# Antibody replacements against a DUF6894 protein

The target is a DUF6894 domain-containing protein from Sphingomonas sp. BK235.

Target sequence: MALRFFHLRGVDEVLDQTGCEVDGLDIVRSTALRAARDVMSGDVREGKLDLRLRIDVETQDGAVIYSLPFARAISLFKNAEAA

Starting antibody Fv, numbered sequentially along each chain: VH: EVKLEESGAELVRPGASVTLSCAASGYKFKNLYMHWVKQPPVGGLEWIGTLNARLSLTAYNQNFKGRATLTADKSSSTAYMELRSLTSEDSAVYYCTRIKSTKDPRPYRASLNYWGQGTSVTVSS VL: DIQMTQSPSSLSASLGGKVTITCQSSQDIGKSLGWYQHKPGKGPRLLIHYASTLQPDIPSRFSGSGSGRDYSFSISNLEPEDTATYYCLQGYSSEWTFGAGTKLELK

Structure prediction before any mutation:
Amino acid sequence: MALRFFHLRGVDEVLDQTGCEVDGLDIVRSTALRAARDVMSGDVREGKLDLRLRIDVETQDGAVIYSLPFARAISLFKNAEAA
Amino acid sequence: EVKLEESGAELVRPGASVTLSCAASGYKFKNLYMHWVKQPPVGGLEWIGTLNARLSLTAYNQNFKGRATLTADKSSSTAYMELRSLTSEDSAVYYCTRIKSTKDPRPYRASLNYWGQGTSVTVSS
Amino acid sequence: DIQMTQSPSSLSASLGGKVTITCQSSQDIGKSLGWYQHKPGKGPRLLIHYASTLQPDIPSRFSGSGSGRDYSFSISNLEPEDTATYYCLQGYSSEWTFGAGTKLELK
């Protein structure tokens, strides 16, 4: 178990004040994915989807040990553009 | 101007549940953790837990884990705390509170700057 | 979780005097500590954050110091309005913890 901080960063910033006790890198990655998707879900209800955002996971000392860009947290399927 | 407006006083029976609300205005509610603190009639302050509504991240005091549930409605900027299985020891004033928004929150951990007016809960047999 | 041992549990002091309250944590908390004043009928009031940084509008007669596990809070030139209960709060871990409190009465 180690204390990890899940920050929203990019063109907007929401810093994790509290942190989570997580057990291993797999839990770090799944937690970051859930957090990113929760943010996007809420933002979509407001008519926004900003893929310039990411979740940075930091140690208590401020070292970034994992970074998840929003673009890697979802799949986007678009119509083919006209030539 | 930041405002935290808590729900009104509650009189409840032992074993029941209560849900307290904290309506927030004057800031981006979903971007900041909301904390809850208990002030019993005798004894000291007790931190209950916290929730960040945007990140869906929580933490709880072990004494309340399994009995307290923190939730939020982002559309109404309202935080909620449900307390279950109430006893007379749960009679207290309950505050919602938050830290100041900053670019680096690490120096501001434990820095609860804004407080609601408190909600009195009385559990009587 | 992190335990906070606050001392003393109560104090009685004279106007114009000085008091010191301590908090000791069960582990290093990296100055993630606030000091609060709590008066009956009112909500708690943050006085000091990050162990030593005074909040705006708090008189300079309030001070805090410390690092690691050992933290101190002092009030000098005591005034009648200082009658209150004082608390430390650690916010280093995911579970935050208040000290037990110190009741200050002025004579």
């Amino acid at each position: 178990m180690a204390l990890r901080f899940f920050h929203l960063r990019g063109v907007d910033e929401v810093l994790d004040q509290t942190g989570c006790e997580v057990d291993g890198l797999d839990i770090v990655r799944s937690t970051a994915l859930r957090a990113a998707r929760d943010v996007m879900s809420g933002d979509v209800r407001e008519g926004k989807l900003d893929l310039r955002l990411r979740i940075d996971v930091e140690t208590q000392d401020g070292a970034v040990i994992y970074s998840l860009p929003f673009a890697r947290a979802i799949s986007l399927f678009k119509n083919a553009e006209a030539a | 101007e930041v405002k935290l407006e808590e729900s009104g006083a509650e009189l409840v029976r032992p074993g029941a549940s209560v849900t307290l609300s904290c309506a927030a205005s004057g800031y981006k509610f979903k971007n900041l953790y909301m904390h809850w603190v208990k002030q019993p009639p005798v004894g000291g302050l007790e931190w209950i837990g916290t929730l960040n509504a945007r990140l869906s991240l929580t933490a709880y005091n072990q004494n309340f884990k399994g009995r307290a549930t923190l939730t939020a409605d982002k559309s109404s900027s309202t935080a909620y705390m449900e307390l279950r299985s109430l006893t007379s020891e749960d009679s207290a004033v309950y505050y919602c509170t938050r830290i100041k928004s900053t670019k680096d929150p690490r120096p501001y951990r434990a820095s609860l700057n804004y407080w609601g007016q408190g909600t009195s809960v009385t559990v009587s047999s | 979780d992190i335990q906070m041992t606050q001392s003393p549990s109560s104090l009685s002091a004279s106007l114009g005097g000085k008091v010191t309250i301590t908090c000791q944590s069960s582990q290093d908390i990296g100055k993630s500590l606030g000091w609060y004043q709590h008066k009956p009928g009112k909500g708690p009031r943050l006085l000091i954050h990050y162990a030593s940084t005074l909040q705006p509008d708090i008189p300079s007669r309030f001070s805090g110091s410390g690092s690691g596990r050992d933290y101190s809070f002092s009030i000098s030139n005591l005034e009648p309005e200082d009658t209150a209960t004082y608390y430390c709060l650690q916010g280093y871990s995911s579970e935050w913890t208040f000290g037990a409190g110190t009741k200050l009465e002025l004579k």

All structures and binding effects here are computed predictions, not experimental measurements.

## Heavy Asn31→Val and Lys103→Asp

Problem: How does the starting design, our baseline, respond to Asn31→Val in heavy CDR-H1 with Lys103→Asp in CDR-H3?

Solution: The pair is predicted to be tolerated, and the baseline stays. Valine rests on target Val14 as asparagine did, while either residue at 103 only grazes target Leu15. Elsewhere, heavy Leu57 gains packing on target Phe6, but heavy Lys30 and Arg54 lose salt bridges to target Glu46 and Asp12. Gains and losses may offset each other.

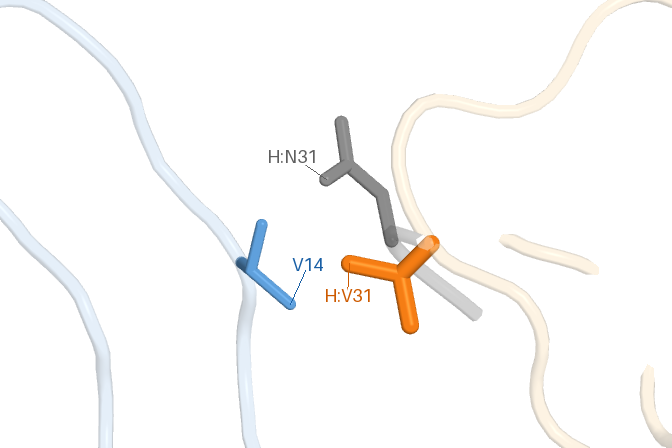
Heavy Asn31→Val beside target Val14, with the old side chain gray, the new one orange and target residues blue. The close-ups each come from a single predicted structure, whose polar contacts are dashed; the discussion ignores those that don't recur across predictions.

## Heavy Leu55→Ser and Lys103→Glu

Problem: What follows from Leu55→Ser in heavy CDR-H2 together with Lys103→Glu in CDR-H3?

Solution: Predicted affinity falls, so neither is kept. Leucine lies loosely against a hydrophobic patch that includes target Phe6, Leu8, Val14 and Val39, whereas small, polar serine packs only on Ala35. Heavy Arg109 also loses packing on target Gln17. Since an acid at 103 was tolerated earlier, leaving the patch uncovered is the likelier cause, though the replacements are not separated.

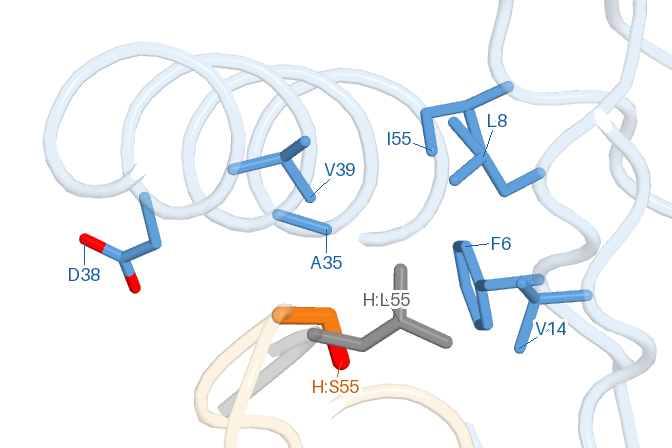
Heavy Leu55→Ser among target Phe6, Leu8, Val14, Ala35 and Val39.

## Heavy Arg106→Thr

Problem: Does Arg106→Thr in heavy CDR-H3 matter?

Solution: The candidate ranks about the same and is set aside. Arginine only brushes target Glu58 and the Gln60 to Gly62 loop, and the shorter threonine makes no lasting contact. Such light contact apparently contributes little in this baseline.

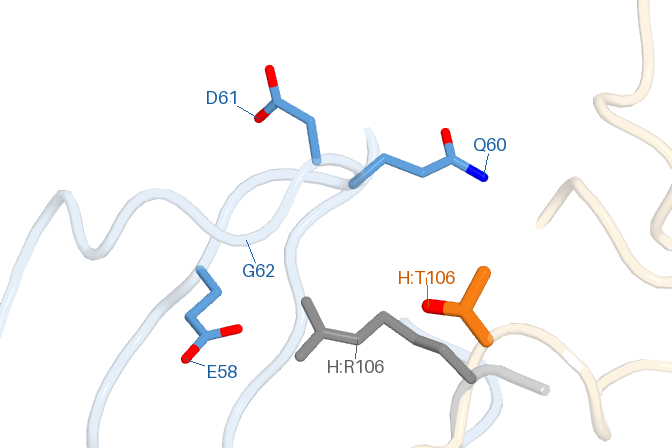
Heavy Arg106→Thr near target Glu58, Gln60, Asp61 and Gly62.

## Heavy Ser56→Phe

Problem: What does an aromatic ring do in heavy CDR-H2, through Ser56→Phe?

Solution: Predicted binding is essentially unchanged, leaving the baseline in place. Serine hydrogen-bonds to Asp38 on a target helix and, through its backbone, to target Arg34. Phenylalanine loses these bonds but still packs on Asp38, and heavy Arg54 gains packing on target Val14. The bonds appear dispensable.

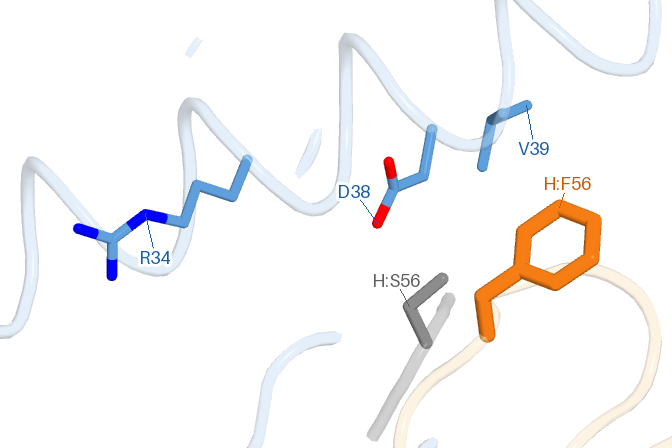
Heavy Ser56→Phe with target Arg34, Asp38 and Val39.

## Light Tyr92→Val

Problem: How does Tyr92→Val in light CDR-L3 fare?

Solution: It is predicted to be tolerated, without displacing the baseline. Tyrosine packs on target Gln60 and hydrogen-bonds to it through both side chain and backbone. Valine keeps only the backbone bond, suggesting that the ring and hydroxyl add little.

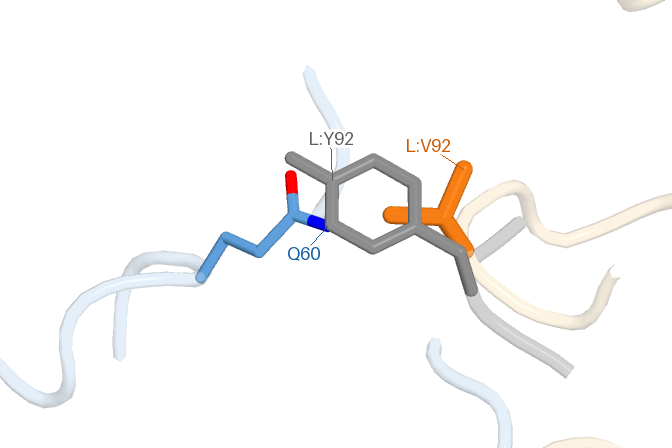
Light Tyr92→Val beside target Gln60.

## Heavy Ser56→Tyr

Problem: Does heavy Ser56→Tyr, a ring bearing a hydroxyl, behave differently from phenylalanine?

Solution: This candidate also ranks level with the baseline and is not kept. Tyrosine reproduces neither of serine's hydrogen bonds and merely skims target Asp38. Even close packing seems optional here.

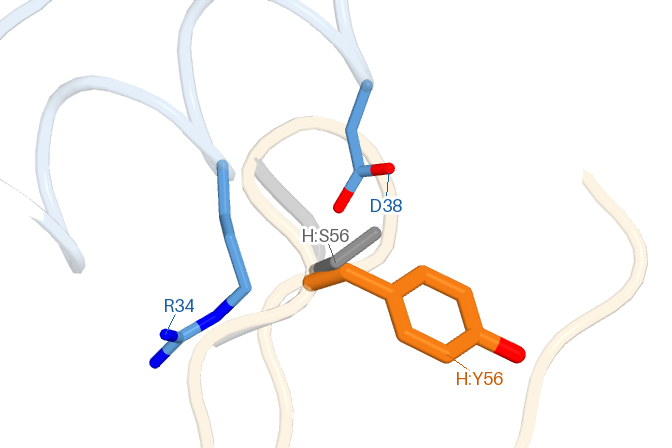
Heavy Ser56→Tyr with target Arg34 and Asp38.

## Heavy Pro105→Asp

Problem: What happens when Pro105→Asp puts an acid into heavy CDR-H3?

Solution: Predicted affinity holds steady, and proline stays. Its ring packs on target Leu15 and Gln17, while aspartate only grazes Leu15. Heavy Leu57 gains packing on target Phe6, which may compensate.

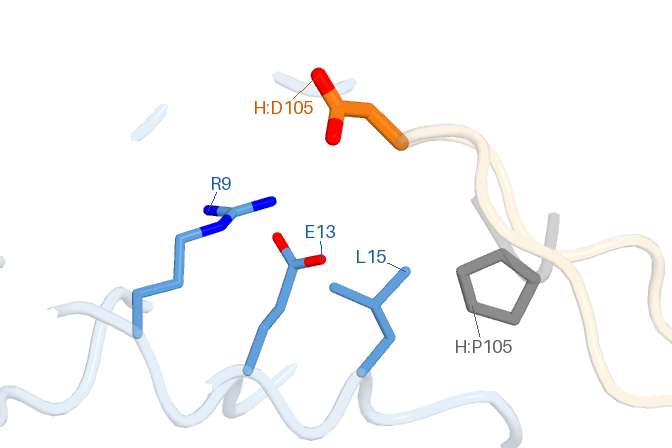
Heavy Pro105→Asp near target Arg9, Glu13 and Leu15, with the old binder laid onto the new pose.

## Heavy Ser56→Gln and light Ser93→Asn

Problem: What is the effect of two amides, heavy Ser56→Gln and Ser93→Asn in light CDR-L3?

Solution: The ranking hardly moves, so both serines remain. Glutamine packs on target Asp38 without serine's hydrogen bonds. Asparagine brushes target Leu3 and Thr18, as serine did, and also Glu21. Heavy Arg109 loses packing on target Gln17. Neither amide finds a hydrogen-bond partner on the target, which may explain the lack of gain.

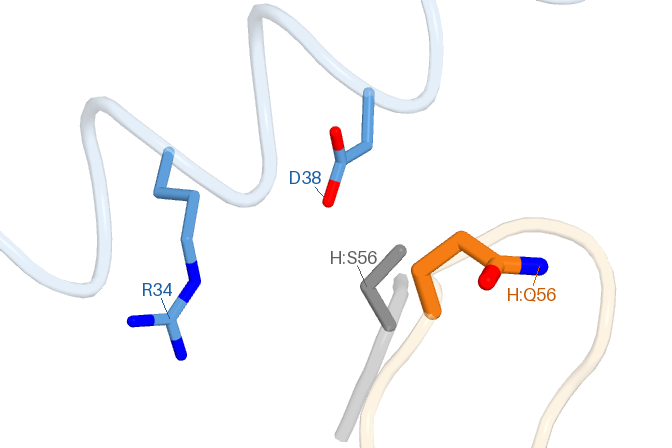
Heavy Ser56→Gln with target Arg34 and Asp38.

## Heavy Ser56→Arg and light Tyr92→Gly

Problem: How does heavy Ser56→Arg combine with light Tyr92→Gly?

Solution: Predicted binding is stronger, and both enter the new baseline. Arginine packs on target Asp38 but gives up serine's hydrogen bonds, while glycine retains only the backbone bond to target Gln60. These contacts do not explain the gain. Positive charge near Asp38 or greater freedom in the light loop might help, but neither replacement can be credited alone.

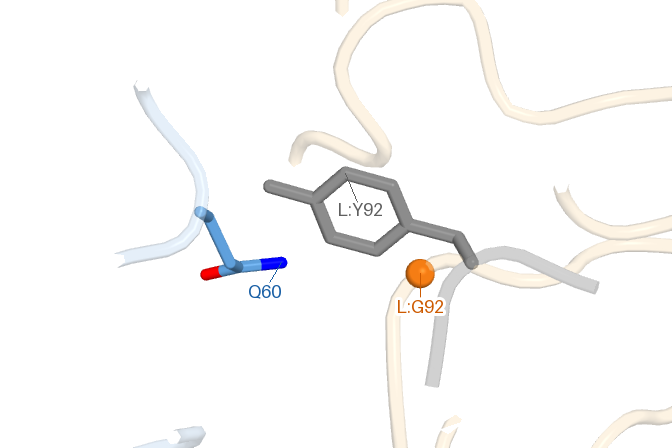
Light Tyr92→Gly beside target Gln60.

## Heavy Arg54→Gln

Problem: What does removing a charge from heavy CDR-H2 with Arg54→Gln do?

Solution: It is predicted to be damaging, so arginine stays. Arginine forms salt bridges to target Asp12 and Asp43, linking a loop and a helix, and packs on Val39. Neutral glutamine packs on Val14 and Val39 but cannot pair with the acids' charges, the probable cause of the drop. Light Trp96 also loses packing on target Thr18.

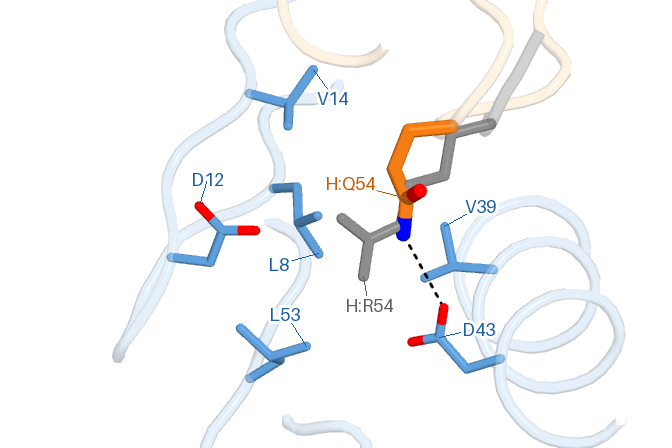
Heavy Arg54→Gln among target Asp12, Val14, Val39 and Asp43.

## Heavy Pro107→Ser

Problem: Does Pro107→Ser in heavy CDR-H3 affect the design?

Solution: No clear change in affinity is predicted, and the baseline stands. Neither residue holds a steady contact with the target. Neighbouring heavy Arg106 trades a hydrogen bond to the backbone of target Asp61 for a salt bridge to Glu58, apparently an even exchange.

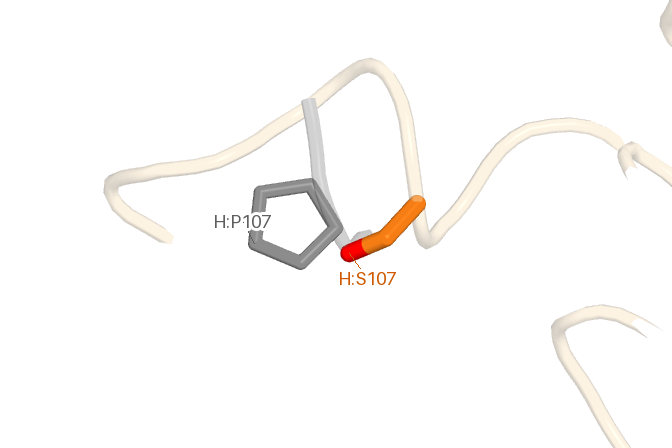
Heavy Pro107→Ser, with no target residue close enough to be drawn.

## Heavy Leu55→Met

Problem: How does Leu55→Met in heavy CDR-H2 compare?

Solution: Predicted affinity rises, and methionine joins the baseline. Leucine at this stage packs only on target Val14, whereas methionine also reaches Phe6, Leu8 and Val39. Its longer, flexible, unbranched side chain probably fits the hydrophobic patch between strand and helix more fully.

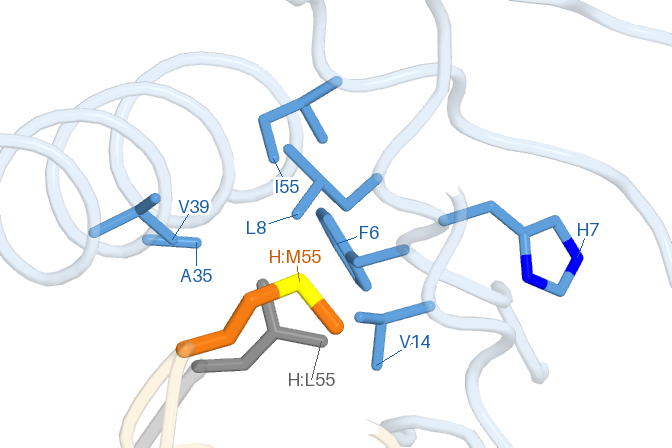
Heavy Leu55→Met among target Phe6, Leu8, Val14 and Val39.

## Heavy Asn31→Trp

Problem: What comes of Asn31→Trp in heavy CDR-H1?

Solution: The candidate ranks worse and is dropped. Tryptophan keeps asparagine's packing on target Val14 and adds Asp12, so lost contact is not the explanation. Since the smaller valine was tolerated in a pair, the bulky ring may crowd this acidic loop or shield Asp12 from water.

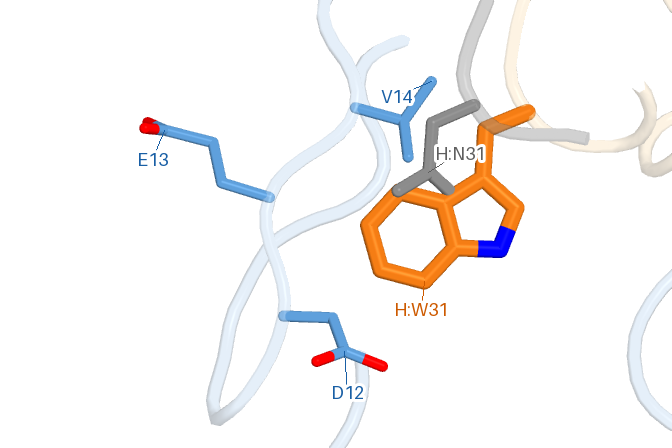
Heavy Asn31→Trp beside target Asp12, Glu13 and Val14.

## Heavy Lys103→Leu and light Gly92→Ser

Problem: What results from heavy Lys103→Leu with light Gly92→Ser?

Solution: The combination is predicted to be tolerated but is not carried forward. Leucine grazes target Leu15, like lysine, and also Glu13. Serine makes a backbone hydrogen bond to target Gln60, which glycine now only brushes. Heavy Tyr33 gains a bond to the target backbone at Gln17, while heavy Arg109 loses one at Thr18. Glycine seems not to be essential.

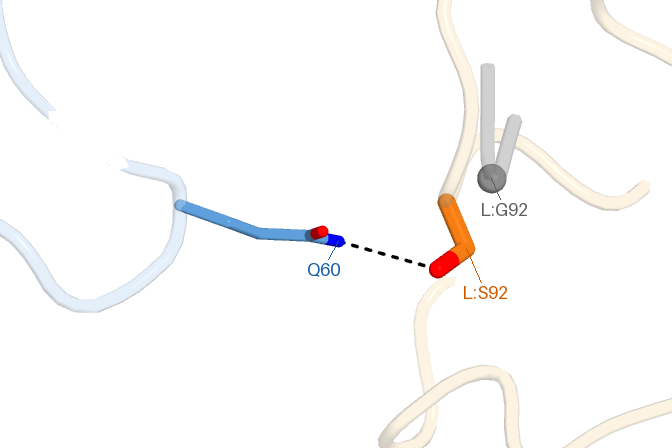
Light Gly92→Ser beside target Gln60.

## Heavy Arg56→Thr and light Ser93→Arg

Problem: What if an arginine changes chains, through heavy Arg56→Thr and light Ser93→Arg?

Solution: Predicted binding is about as strong as before, so the baseline is retained. Threonine replaces packing on target Asp38 with the hydrogen bonds to Asp38 and Arg34 that serine once made. Light Arg93 forms a salt bridge to target Glu21, which serine only skimmed. The new bonds bring no net benefit, although opposing effects could be hidden in the pair.

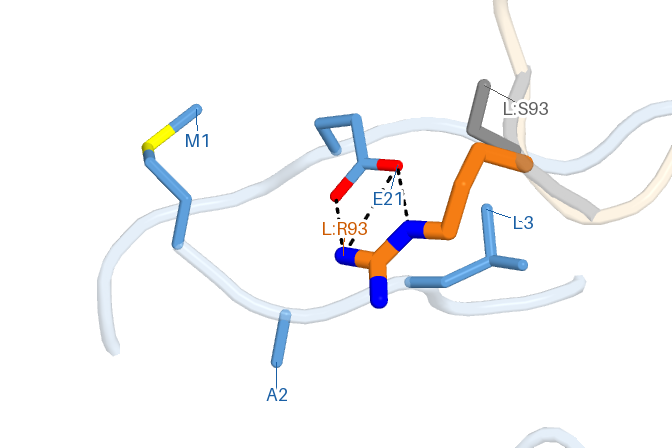
Light Ser93→Arg near target Leu3 and Glu21.

## Light Ser94→Leu

Problem: How does the hydrophobic replacement Ser94→Leu do in light CDR-L3?

Solution: Predicted binding is weaker, and serine remains. Serine packs on target Cys20, while leucine extends to Leu3 and Glu21 as well. However, light Trp96 loses its packing on target Thr18. The extra bulk may displace that neighbour or put a nonpolar group against charged Glu21.

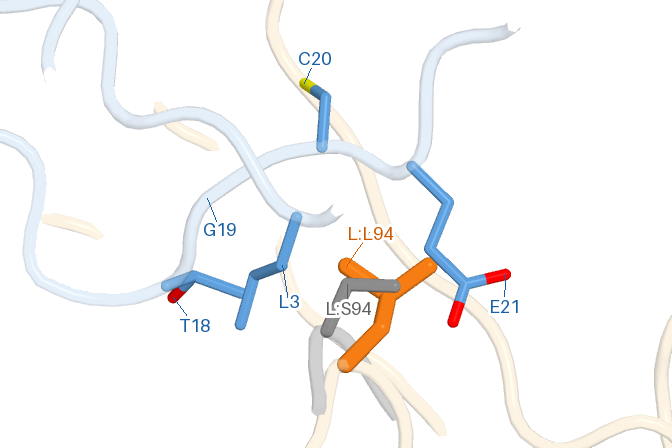
Light Ser94→Leu among target Leu3, Thr18, Cys20 and Glu21.

## Heavy Met55→Tyr and Arg56→Asn

Problem: What do the adjacent replacements Met55→Tyr and Arg56→Asn do in heavy CDR-H2?

Solution: Together they are predicted to be damaging, and neither is adopted. Tyrosine hydrogen-bonds to the backbone of target Phe6 and packs on Ala35 and Val39, but loses methionine's packing on Phe6, Leu8 and Val14. Asparagine scarcely reaches target Asp38, on which arginine packed. Given how permissive position 56 has been, the rigid ring at 55 is the likelier cause, though this is not isolated.

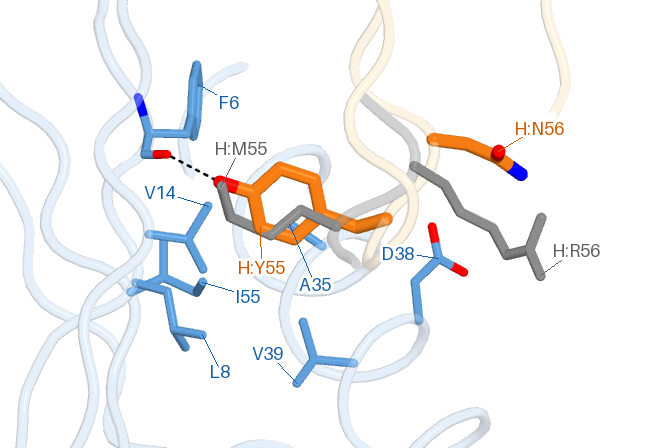
Heavy Met55→Tyr and Arg56→Asn near target Phe6, Leu8, Val14, Asp38 and Val39.

## Heavy Leu57→Lys

Problem: What happens when Leu57→Lys adds a positive charge to heavy CDR-H2?

Solution: Predicted affinity rises sharply, making this the new baseline. Leucine only grazes target Phe6, Asp16, Thr31 and Ala35. Lysine packs on Asp16 and Gly19, forms a salt bridge to Asp16, and hydrogen-bonds to Thr18 and the Gly19 backbone. This cluster of acceptors probably suits its amino group especially well.

The surroundings adjust too. Heavy Lys103 gains a salt bridge to target Glu13, and heavy Asn52 and Arg106 pack on target Val14 and Asp61. Meanwhile, heavy Tyr33 loses its bond to target Asp16, and heavy Pro105 and Arg109 lose contacts with target Gln17.

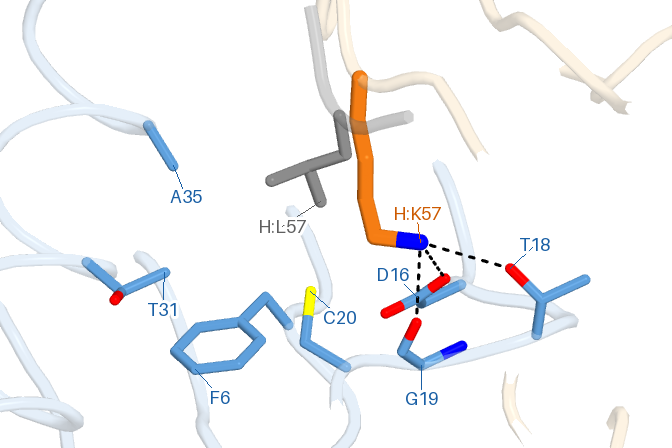
Heavy Leu57→Lys beside target Asp16, Thr18 and Gly19.

## The resulting design

The best design carries heavy Leu55→Met, Ser56→Arg and Leu57→Lys with light Tyr92→Gly. It ranks far better than the start, and its interface is predicted with confidence.

Final sequence: VH: EVKLEESGAELVRPGASVTLSCAASGYKFKNLYMHWVKQPPVGGLEWIGTLNARMRKTAYNQNFKGRATLTADKSSSTAYMELRSLTSEDSAVYYCTRIKSTKDPRPYRASLNYWGQGTSVTVSS VL: DIQMTQSPSSLSASLGGKVTITCQSSQDIGKSLGWYQHKPGKGPRLLIHYASTLQPDIPSRFSGSGSGRDYSFSISNLEPEDTATYYCLQGGSSEWTFGAGTKLELK

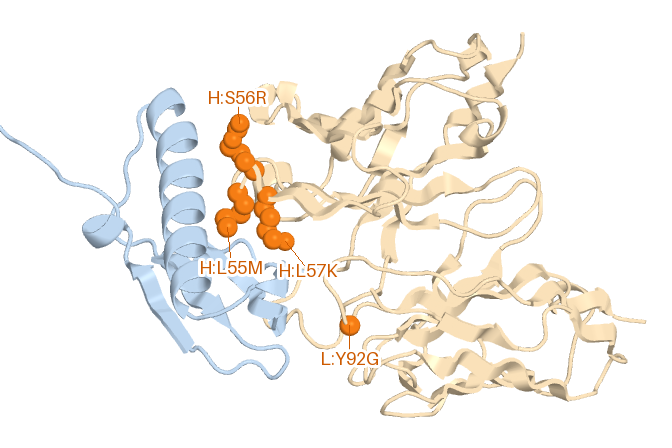
The whole final complex, with the target pale blue, the binder pale orange and side chains that differ from the start as orange spheres.

## What this target wants from a binder

The predictions favor an interface anchored by heavy CDR-H2, with positive charges flanking a flexible hydrophobic residue. Heavy Arg54 pairs with target Asp12 and Asp43, Met55 covers the patch around target Leu8 and Val14, and Lys57 engages target Asp16, Thr18 and Gly19. Heavy Tyr33 and Ile99 and light Trp96 also pack around target Gln17, although they were never varied.

Heavy 56 and light 92 accept varied side chains, with arginine and glycine favored as a pair. Heavy 103 and 105 to 107 and light 93 also tolerate replacement, though all were tested before Lys57 reshaped the contacts.

The predictions argue against neutralizing heavy 54, or placing a bulky residue such as tryptophan at heavy 31 or leucine at light 94. Serine and tyrosine at heavy 55 also look unfavorable, with the caution that each came in a pair. On this target, well-placed charge and a close fit appear to count for more than added contact alone.